Scientist: The target is a phosphotransferase family protein from Actinoalloteichus hymeniacidonis: MRSFRDPAQWSEWVPAVLLGTPSRSMWVAVSCNRAQGHILVEGHHPARRPSLAALTTGATTEVINALRYRRRRDITVPAIGNGLEDRELLVADPGDESALVTIRNTQSILGRWSVHTHRLPELCWALKHAHGLVSGTESAAAIVPTDLAATIAGGAP

The starting design is a 71-residue minibinder: SKKEILLEFYKQKAYDFKIFRAEVKAVHEARGDGEDSEEIELAIQLMQLAIDSLERRIARLEREIEEERNQ

Computed backbone of the complex, before any changes:
Amino acid sequence: MRSFRDPAQWSEWVPAVLLGTPSRSMWVAVSCNRAQGHILVEGHHPARRPSLAALTTGATTEVINALRYRRRRDITVPAIGNGLEDRELLVADPGDESALVTIRNTQSILGRWSVHTHRLPELCWALKHAHGLVSGTESAAAIVPTDLAATIAGGAP
Amino acid sequence: SKKEILLEFYKQKAYDFKIFRAEVKAVHEARGDGEDSEEIELAIQLMQLAIDSLERRIARLEREIEEERNQ
Repeated sequence: MRSFRDPAQWSEWVPAVLLGTPSRSMWVAVSCNRAQGHILVEGHHPARRPSLAALTTGATTEVINALRYRRRRDITVPAIGNGLEDRELLVADPGDESALVTIRNTQSILGRWSVHTHRLPELCWALKHAHGLVSGTESAAAIVPTDLAATIAGGAP
Repeated sequence: SKKEILLEFYKQKAYDFKIFRAEVKAVHEARGDGEDSEEIELAIQLMQLAIDSLERRIARLEREIEEERNQ
């Protein structure tokens, strides 16, 4: 499971703040595994392996909707970790200045990443693109960020 | 123009991400082998692929802006 990305496979990285004492400038990565039908969300850490949440297409749609429509309710989706263990991905406060992305297993929080509202269009686009790759509606070779350009220029998540 | 705004956006992102990758690589090399070594080495390779993708987007935008100036 640890090497389920194609080496030439697409990924998109979004800056975030790993919350801690102290908080650290960090990144959240989005990619996919088309063979297993998973959208991969990884929260990075400064000196250890990233925390993985592998999502179904359905769970990914729920996350996109929470981020895009600025719902006030927190959302939790099921996820799978590196060893196929049960995890959850949580999105809190998506209507605030930033959305808080949490990855946890049954015992502990593996990390919390704060993604500023101005960067949520990148995260939404990345999740939509990964969903399309898994669903067969996008091509890994055809990267056309036209909607992202309009979103970044306009500032809307 | 929207293309110029996006070009500056990707240039800044690429700059920040290159620094991040360099920092991850330096910490990894200083620590030596550990249980996470293979996963961190894979992440460093994937970061380079992402940098290459950003550079292609930048080059495309530079070409399109230049073409529009020549119209």

Where do they meet?

Colleague: The binder's two helices lie across the target's strand residues Trp13 and Trp27. Nearby on the target are the acidic Glu12 and Glu122, a loop carrying Ala47, Arg48 and Arg49, and another running from Ile143 to Ala150. All structures and binding changes here are computed predictions, not observations.

Scientist: What does R57Y do? Arg57, on the binder's second helix, forms a salt bridge with the target's Glu12.

Colleague: It is predicted to impair binding severely, and the mutant cannot be placed reliably on the target. Tyrosine has no positive charge to offer Glu12, which is the likely cause.

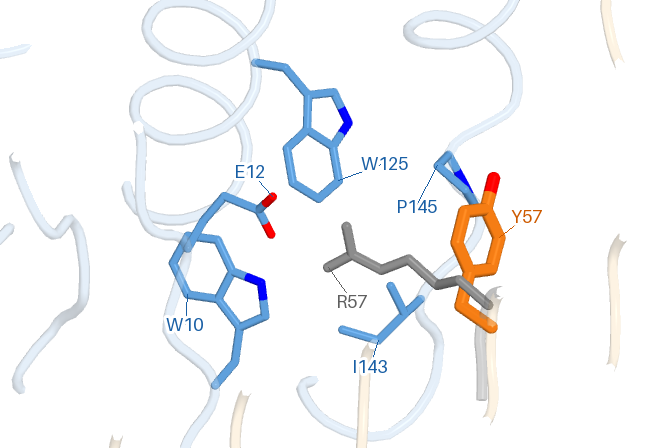
R57Y overlaid on the earlier pose near the target's Glu12 and Ile143, with the old side chain gray, the new one orange and target residues blue. Each close-up shows one of several predicted models, with close polar atoms joined by dashes; the text goes by what most predictions agree on, which may be fewer bonds.

Scientist: And I40N/R57Y? That also replaces Ile40, which rests against the target's Arg48.

Colleague: Predicted affinity again falls far below the start, with no dependable placement. R57Y does that alone, so we learn little about asparagine at 40.

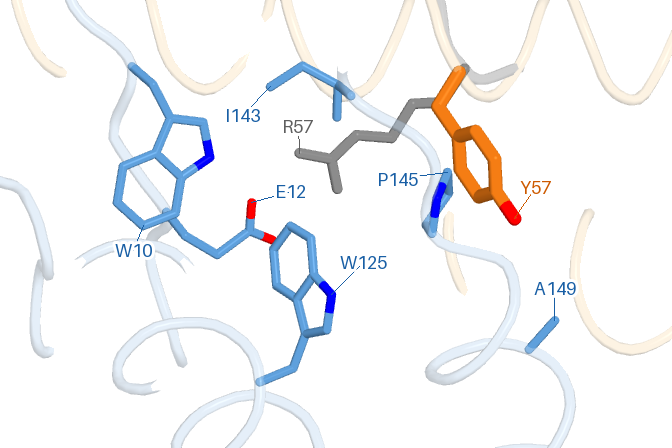
R57Y from I40N/R57Y, overlaid on the earlier pose near the target's Trp10, Glu12 and Ile143.

Scientist: In F17A/A43S, the first helix's Phe17 lies against the target's Trp13 and Trp27, while the second helix's Ala43 grazes His44.

Colleague: That mutant ranks far worse. Ala17 only brushes Trp27, though Ser43 meets the target's Pro50, and the binder's Phe20 and Arg60 reach Trp13 and Ile143. Lost hydrophobic cover over the tryptophans is a plausible reason, but the substitutions aren't separated.

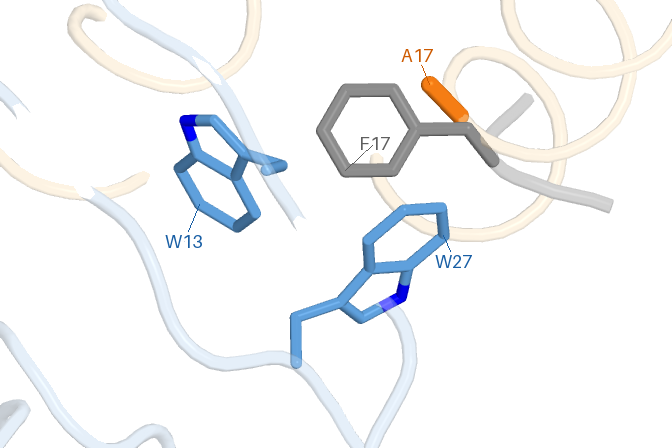
F17A beside the target's Trp13 and Trp27.

Scientist: What about E39Q/R60Y? The binder's Glu39 makes a salt bridge with the target's Arg49, and its Arg60 skims Ile143 and Val144.

Colleague: The pair is computed to be strongly unfavorable, and the binding arrangement becomes uncertain. Glutamine would give up the charge pairing, but the tyrosine could also be responsible.

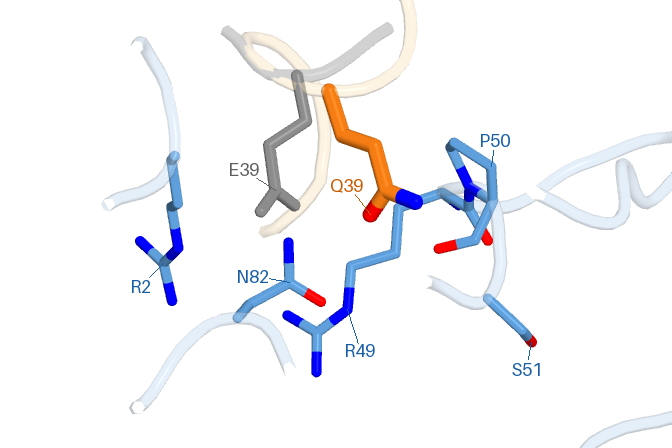
E39Q overlaid on the earlier pose near the target's Arg49 and Asn82.

Scientist: How does F17L fare, with leucine replacing the ring that contacts Trp13 and Trp27?

Colleague: It is predicted to improve binding and becomes the running best. Leu17 keeps both tryptophan contacts, and the binder's Asp16 now also meets Trp27. Perhaps a more compact hydrophobic side chain lets the helix settle more snugly.

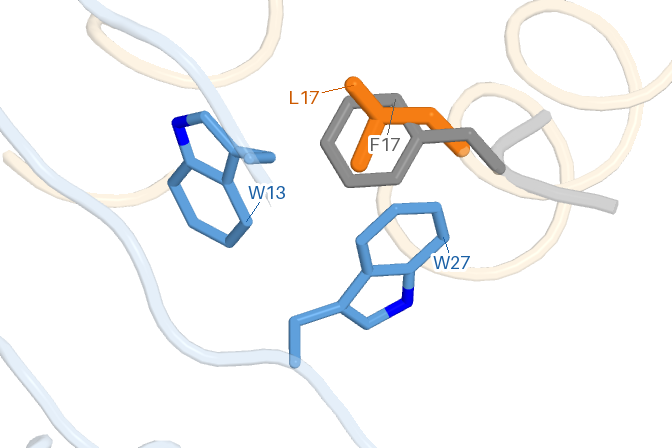
F17L beside the target's Trp13 and Trp27.

Scientist: On that background, take L42W/L49H in the second helix. Leu42 has no consistent partner, and Leu49 touches the target's Ala8 and Gln9.

Colleague: Predicted affinity is essentially unchanged, so neither is kept. Trp42 reaches the target's Arg5 and the binder's Arg57 gains Val144, while His49 just grazes Gln9. Either these contacts matter little or the gains and losses cancel.

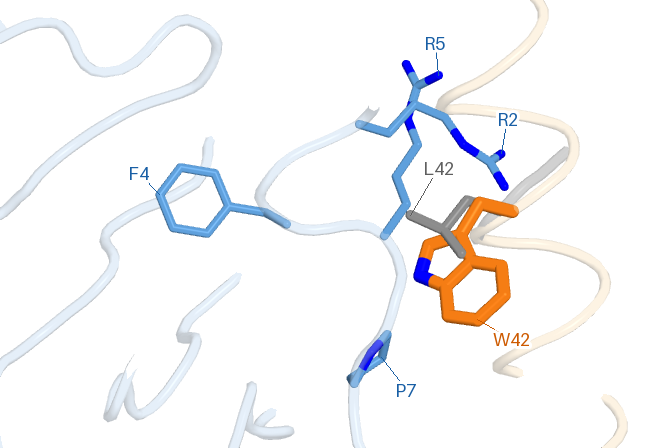
L42W near the target's Phe4 and Arg5.

Scientist: And L17N, at the leucine lying against the two tryptophans?

Colleague: Predicted affinity decreases sharply, and no trustworthy complex emerges. Asparagine is close to leucine in size, but its polar amide is probably costly to bury against aromatic rings.

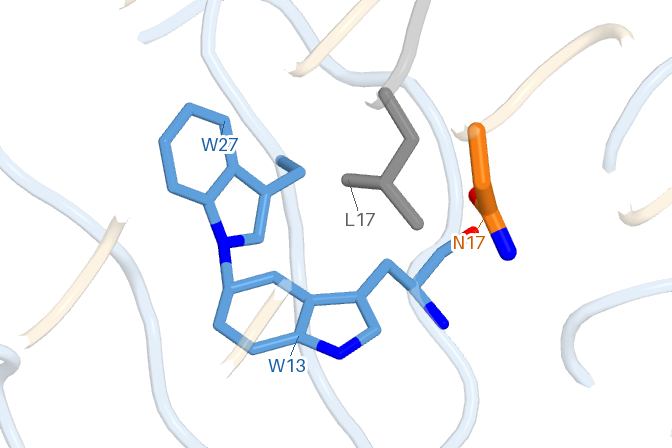
L17N beside the target's Trp13 and Trp27.

Scientist: A50K changes a second-helix alanine that sits against the target's Trp13. What happens?

Colleague: It ranks far below the running best and finds no clear seat on the target. There is probably room for a methyl group here, but not for a long, charged side chain.

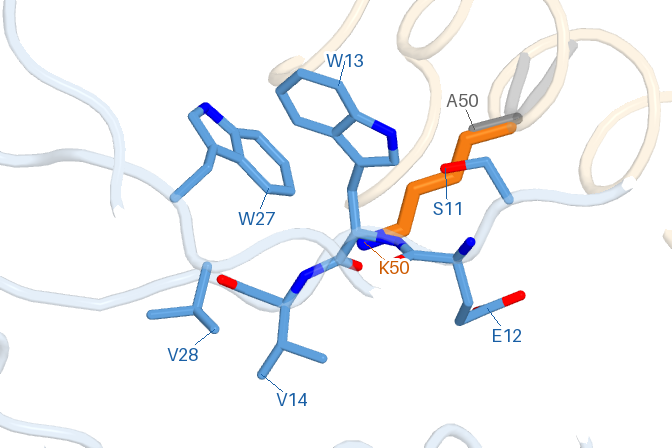
A50K overlaid on the earlier pose near the target's Glu12, Trp13 and Trp27.

Scientist: What of K13I? The binder's Lys13 forms salt bridges with Glu12 and Glu122, hydrogen-bonds to the backbone of the target's Trp13, and leans on Trp27.

Colleague: It is predicted to diminish binding greatly, leaving the placement unresolved. Isoleucine might mimic lysine's hydrocarbon stem, but it cannot replace the charged tip that apparently anchors this part of the first helix.

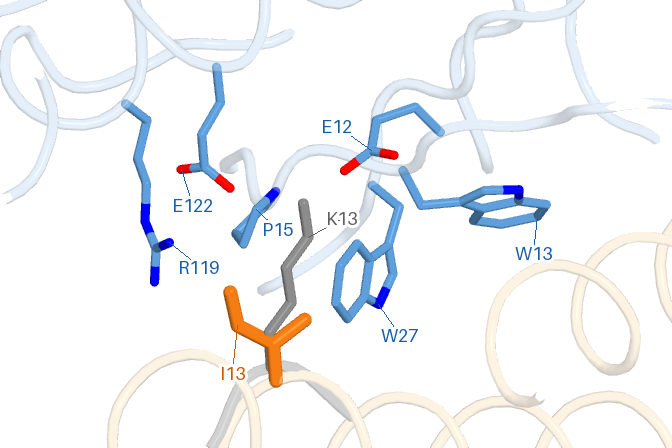
K13I overlaid on the earlier pose near the target's Glu12, Trp13, Trp27 and Glu122.

Scientist: And A43M? In the running best, Ala43 makes only glancing contact with the target's Trp13 and His44.

Colleague: That ranks worse, though less drastically. Met43 presses against the target's His44 and Pro50, but the binder's Glu39 stops packing against Arg49. The added bulk may disturb the fit along that loop.

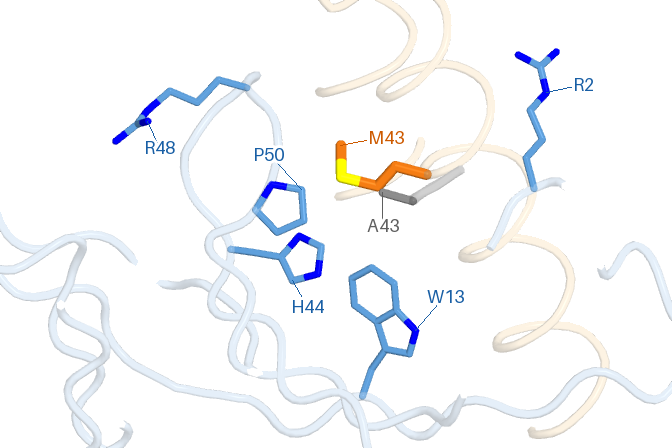
A43M near the target's Trp13, His44 and Pro50.

Scientist: K2N/R60Q changes both ends of the binder. Lys2 brushes the target's Ala153, and Arg60 now rests on Val144.

Colleague: The computed effect is about neutral, and the running best stays. Asn2 contacts Ala153, Gln60 keeps Val144, and the binder's Glu39 adds a hydrogen bond to Asn82. Neither positive charge seems essential.

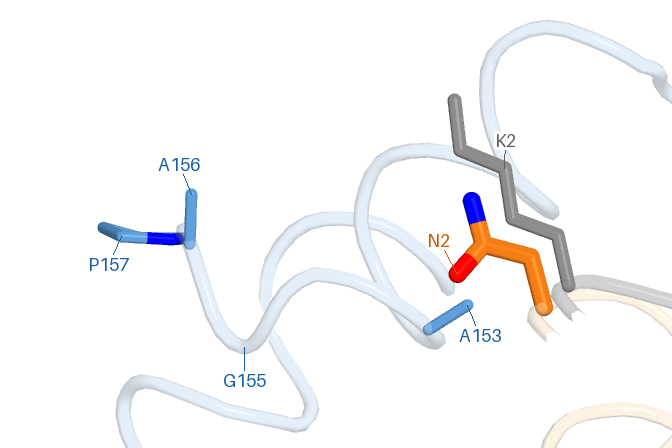
K2N near the target's Ala153 and Pro157.

Scientist: What does L49T do to the binder leucine that touches the target's Ala8 and Gln9?

Colleague: It ranks about level and isn't carried forward. Thr49 hardly reaches Gln9, while the binder gains hydrogen bonds from Glu39 to Asn82 and from the Leu46 backbone to Ser11, and Arg57 meets Val144. Position 49 looks tolerant, and extra contacts evidently need not raise predicted affinity.

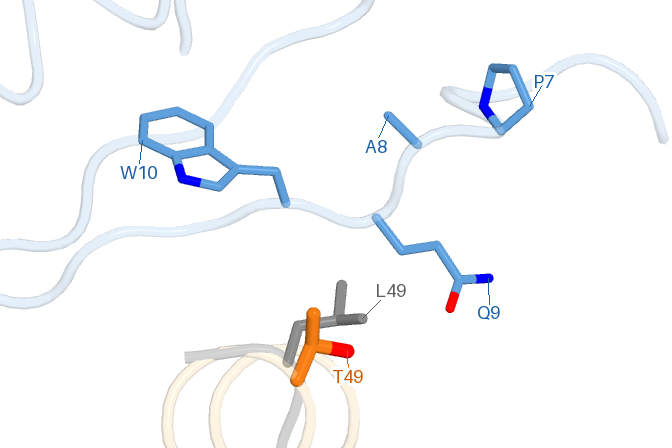
L49T near the target's Ala8, Gln9 and Trp10.

Scientist: How about L17N/R60W, replacing Leu17 at the tryptophans and Arg60 at the target's Val144?

Colleague: It is computed to be highly unfavorable, without a credible bound arrangement. L17N alone behaves the same way, so all we learn of Trp60 is that it offers no rescue.

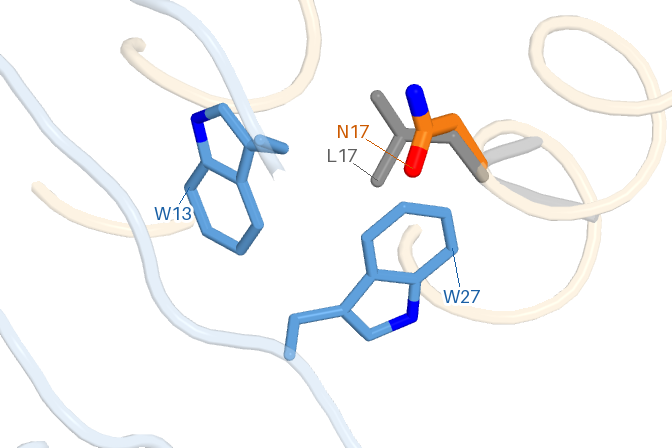
L17N from L17N/R60W, overlaid on the earlier pose beside the target's Trp13 and Trp27.

Scientist: L17M/R31K changes that leucine again, along with the first helix's Arg31, which hydrogen-bonds to the backbone of the target's Ala47.

Colleague: Predicted affinity decreases steeply. Met17 still contacts both tryptophans, and the binder's Ile5 and Arg60 pick up Ala153 and Ile143, but Lys31 only grazes Ala47. The lost hydrogen bond may be the cause, or methionine's greater flexibility; this mutant can't distinguish them.

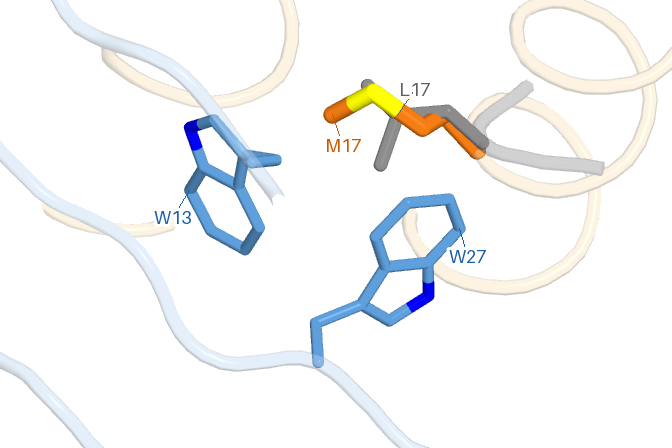
L17M beside the target's Trp13 and Trp27.

Scientist: And K2P/R60Q, at the same light contact with Ala153 and the contact with Val144?

Colleague: Predicted binding hardly moves, so these aren't kept. Pro2 skims the target's Ala149, Gln60 has no lasting partner, and the binder's Ile5 meets Ala153. Proline is probably tolerated because it sits at the start of the helix, where its missing backbone NH costs little.

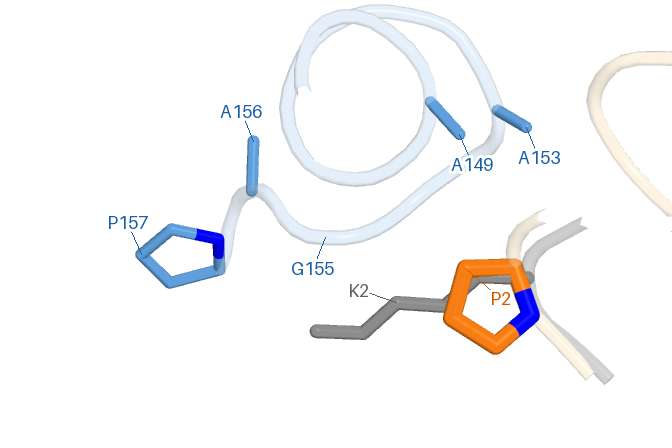
K2P near the target's Ala149 and Ala153.

Scientist: L6F/I40F puts a ring on each helix. Leu6 contacts the target's Ala149, and Ile40 lies along its Arg48 and Arg49.

Colleague: The pair is predicted to boost binding and joins Leu17 in the new running best. Phe6 spans Asp147 and Ala149, and Phe40 rests on Arg48. The binder also gains an Asp36 salt bridge to Arg49, a Glu39 hydrogen bond to Asn82, and contact between Leu49 and Trp10. Broad rings may cover these loops better, and aromatics often pair well with arginine, but neither substitution can be credited alone.

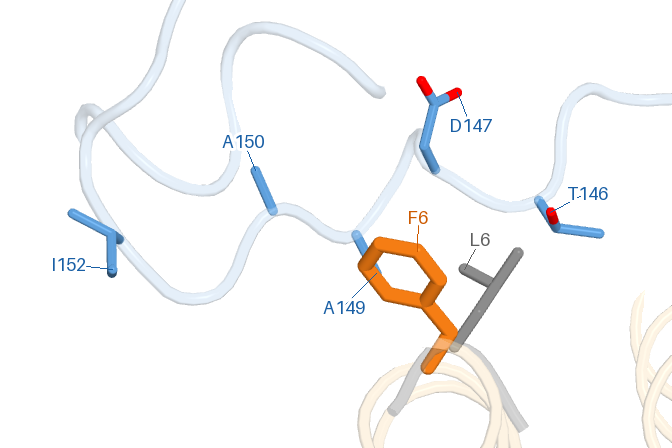
L6F near the target's Asp147 and Ala149.

Scientist: From there, what does M47A/S53E do? On the second helix, Met47 lies against the target's Trp13, and Ser53 lightly touches Glu12 and Val144.

Colleague: It ranks far worse, and where it would sit is unclear. Alanine would strip cover from Trp13, while glutamate would bring a negative charge near Glu12. Either could contribute.

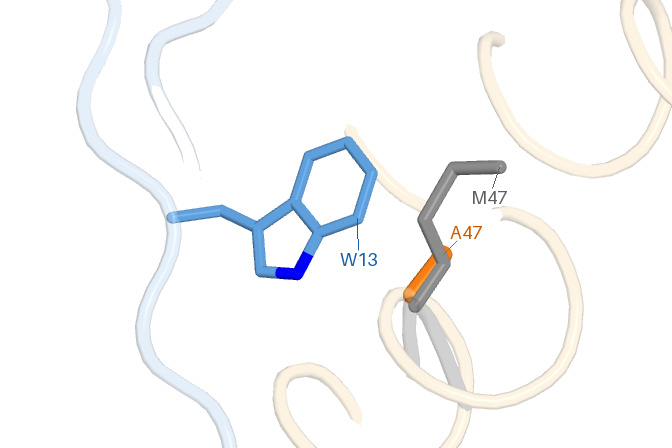
M47A overlaid on the earlier pose beside the target's Trp13.

Scientist: And S53E by itself, at that serine beside Glu12 and Val144?

Colleague: It is predicted to impair binding heavily. The binder changes position, leaving Glu53 without a stable partner. Asp36 loses its salt bridge to the target's Arg49, and Leu46 leaves Trp13 and Ser31. Repulsion from Glu12 or simple crowding could explain this. Since S53E is enough for a large loss, the cost of M47A remains unknown.

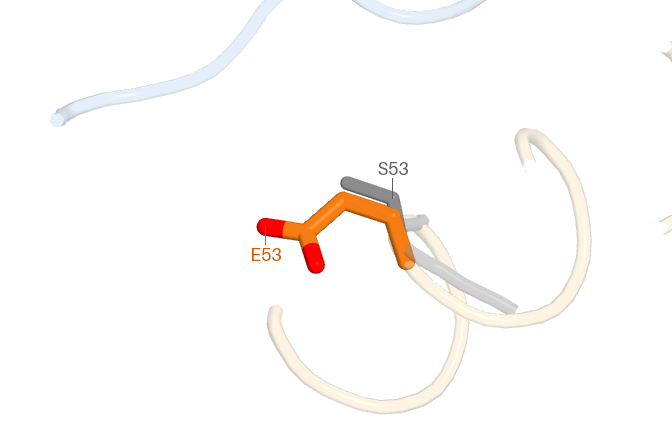
S53E with the old binder overlaid on the new pose, where no target residue is close enough to be drawn.

Scientist: What about L17H, putting histidine in place of the leucine at Trp13 and Trp27?

Colleague: Predicted affinity decreases markedly. His17 still touches both tryptophans, but the binder sits differently. Its Phe6 gains Val144, Pro145 and Leu148, while Phe9 loses Arg119 and Lys13 leaves Trp27 and the like-charged Arg119. Phenylalanine is accepted at 17, so polarity is a likelier problem than the ring itself.

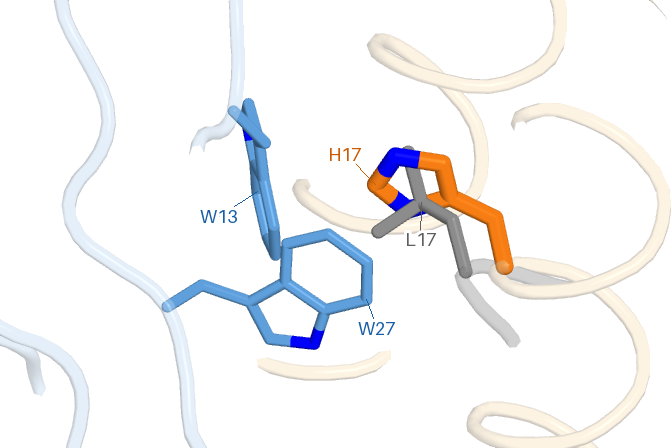
L17H beside the target's Trp13 and Trp27.

Scientist: Which design comes out best overall?

Colleague: The one carrying L6F/F17L/I40F, which ranks better than the start and has a confidently predicted interface: SKKEIFLEFYKQKAYDLKIFRAEVKAVHEARGDGEDSEEFELAIQLMQLAIDSLERRIARLEREIEEERNQ

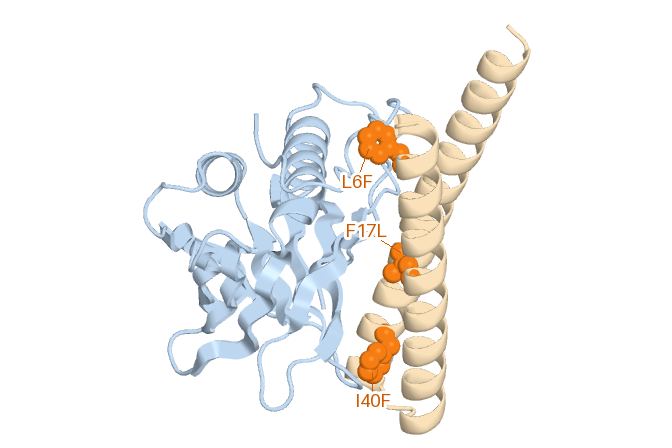
The whole final complex, with the target pale blue, the binder pale orange and the side chains that differ from the start as orange spheres.

Scientist: So what does this target want from a binder?

Colleague: The predictions favor hydrophobic cover over its Trp13 and Trp27, with leucine the best option tried at binder position 17 and alanine kept at 43 and 50. The binder's Phe20, Leu46 and Met47 also line this patch, though their individual worth is untested.

They favor positive charge facing the target's acids: Lys13 toward Glu12 and Glu122, and Arg57 toward Glu12. At the flanking loops, phenylalanines at binder positions 6 and 40 are favored together. Keeping the binder's Asp36 and Glu39 opposite Arg49, and Arg31 at the Ala47 backbone, looks prudent, though no mutant isolates them. Binder positions 2, 42 and 49 seem tolerant, and 60 accepts glutamine.

The changes to avoid, by these predictions, are polar side chains at 17, long ones at 43 or 50, glutamate at 53, and loss of the positive charge at 13 or 57.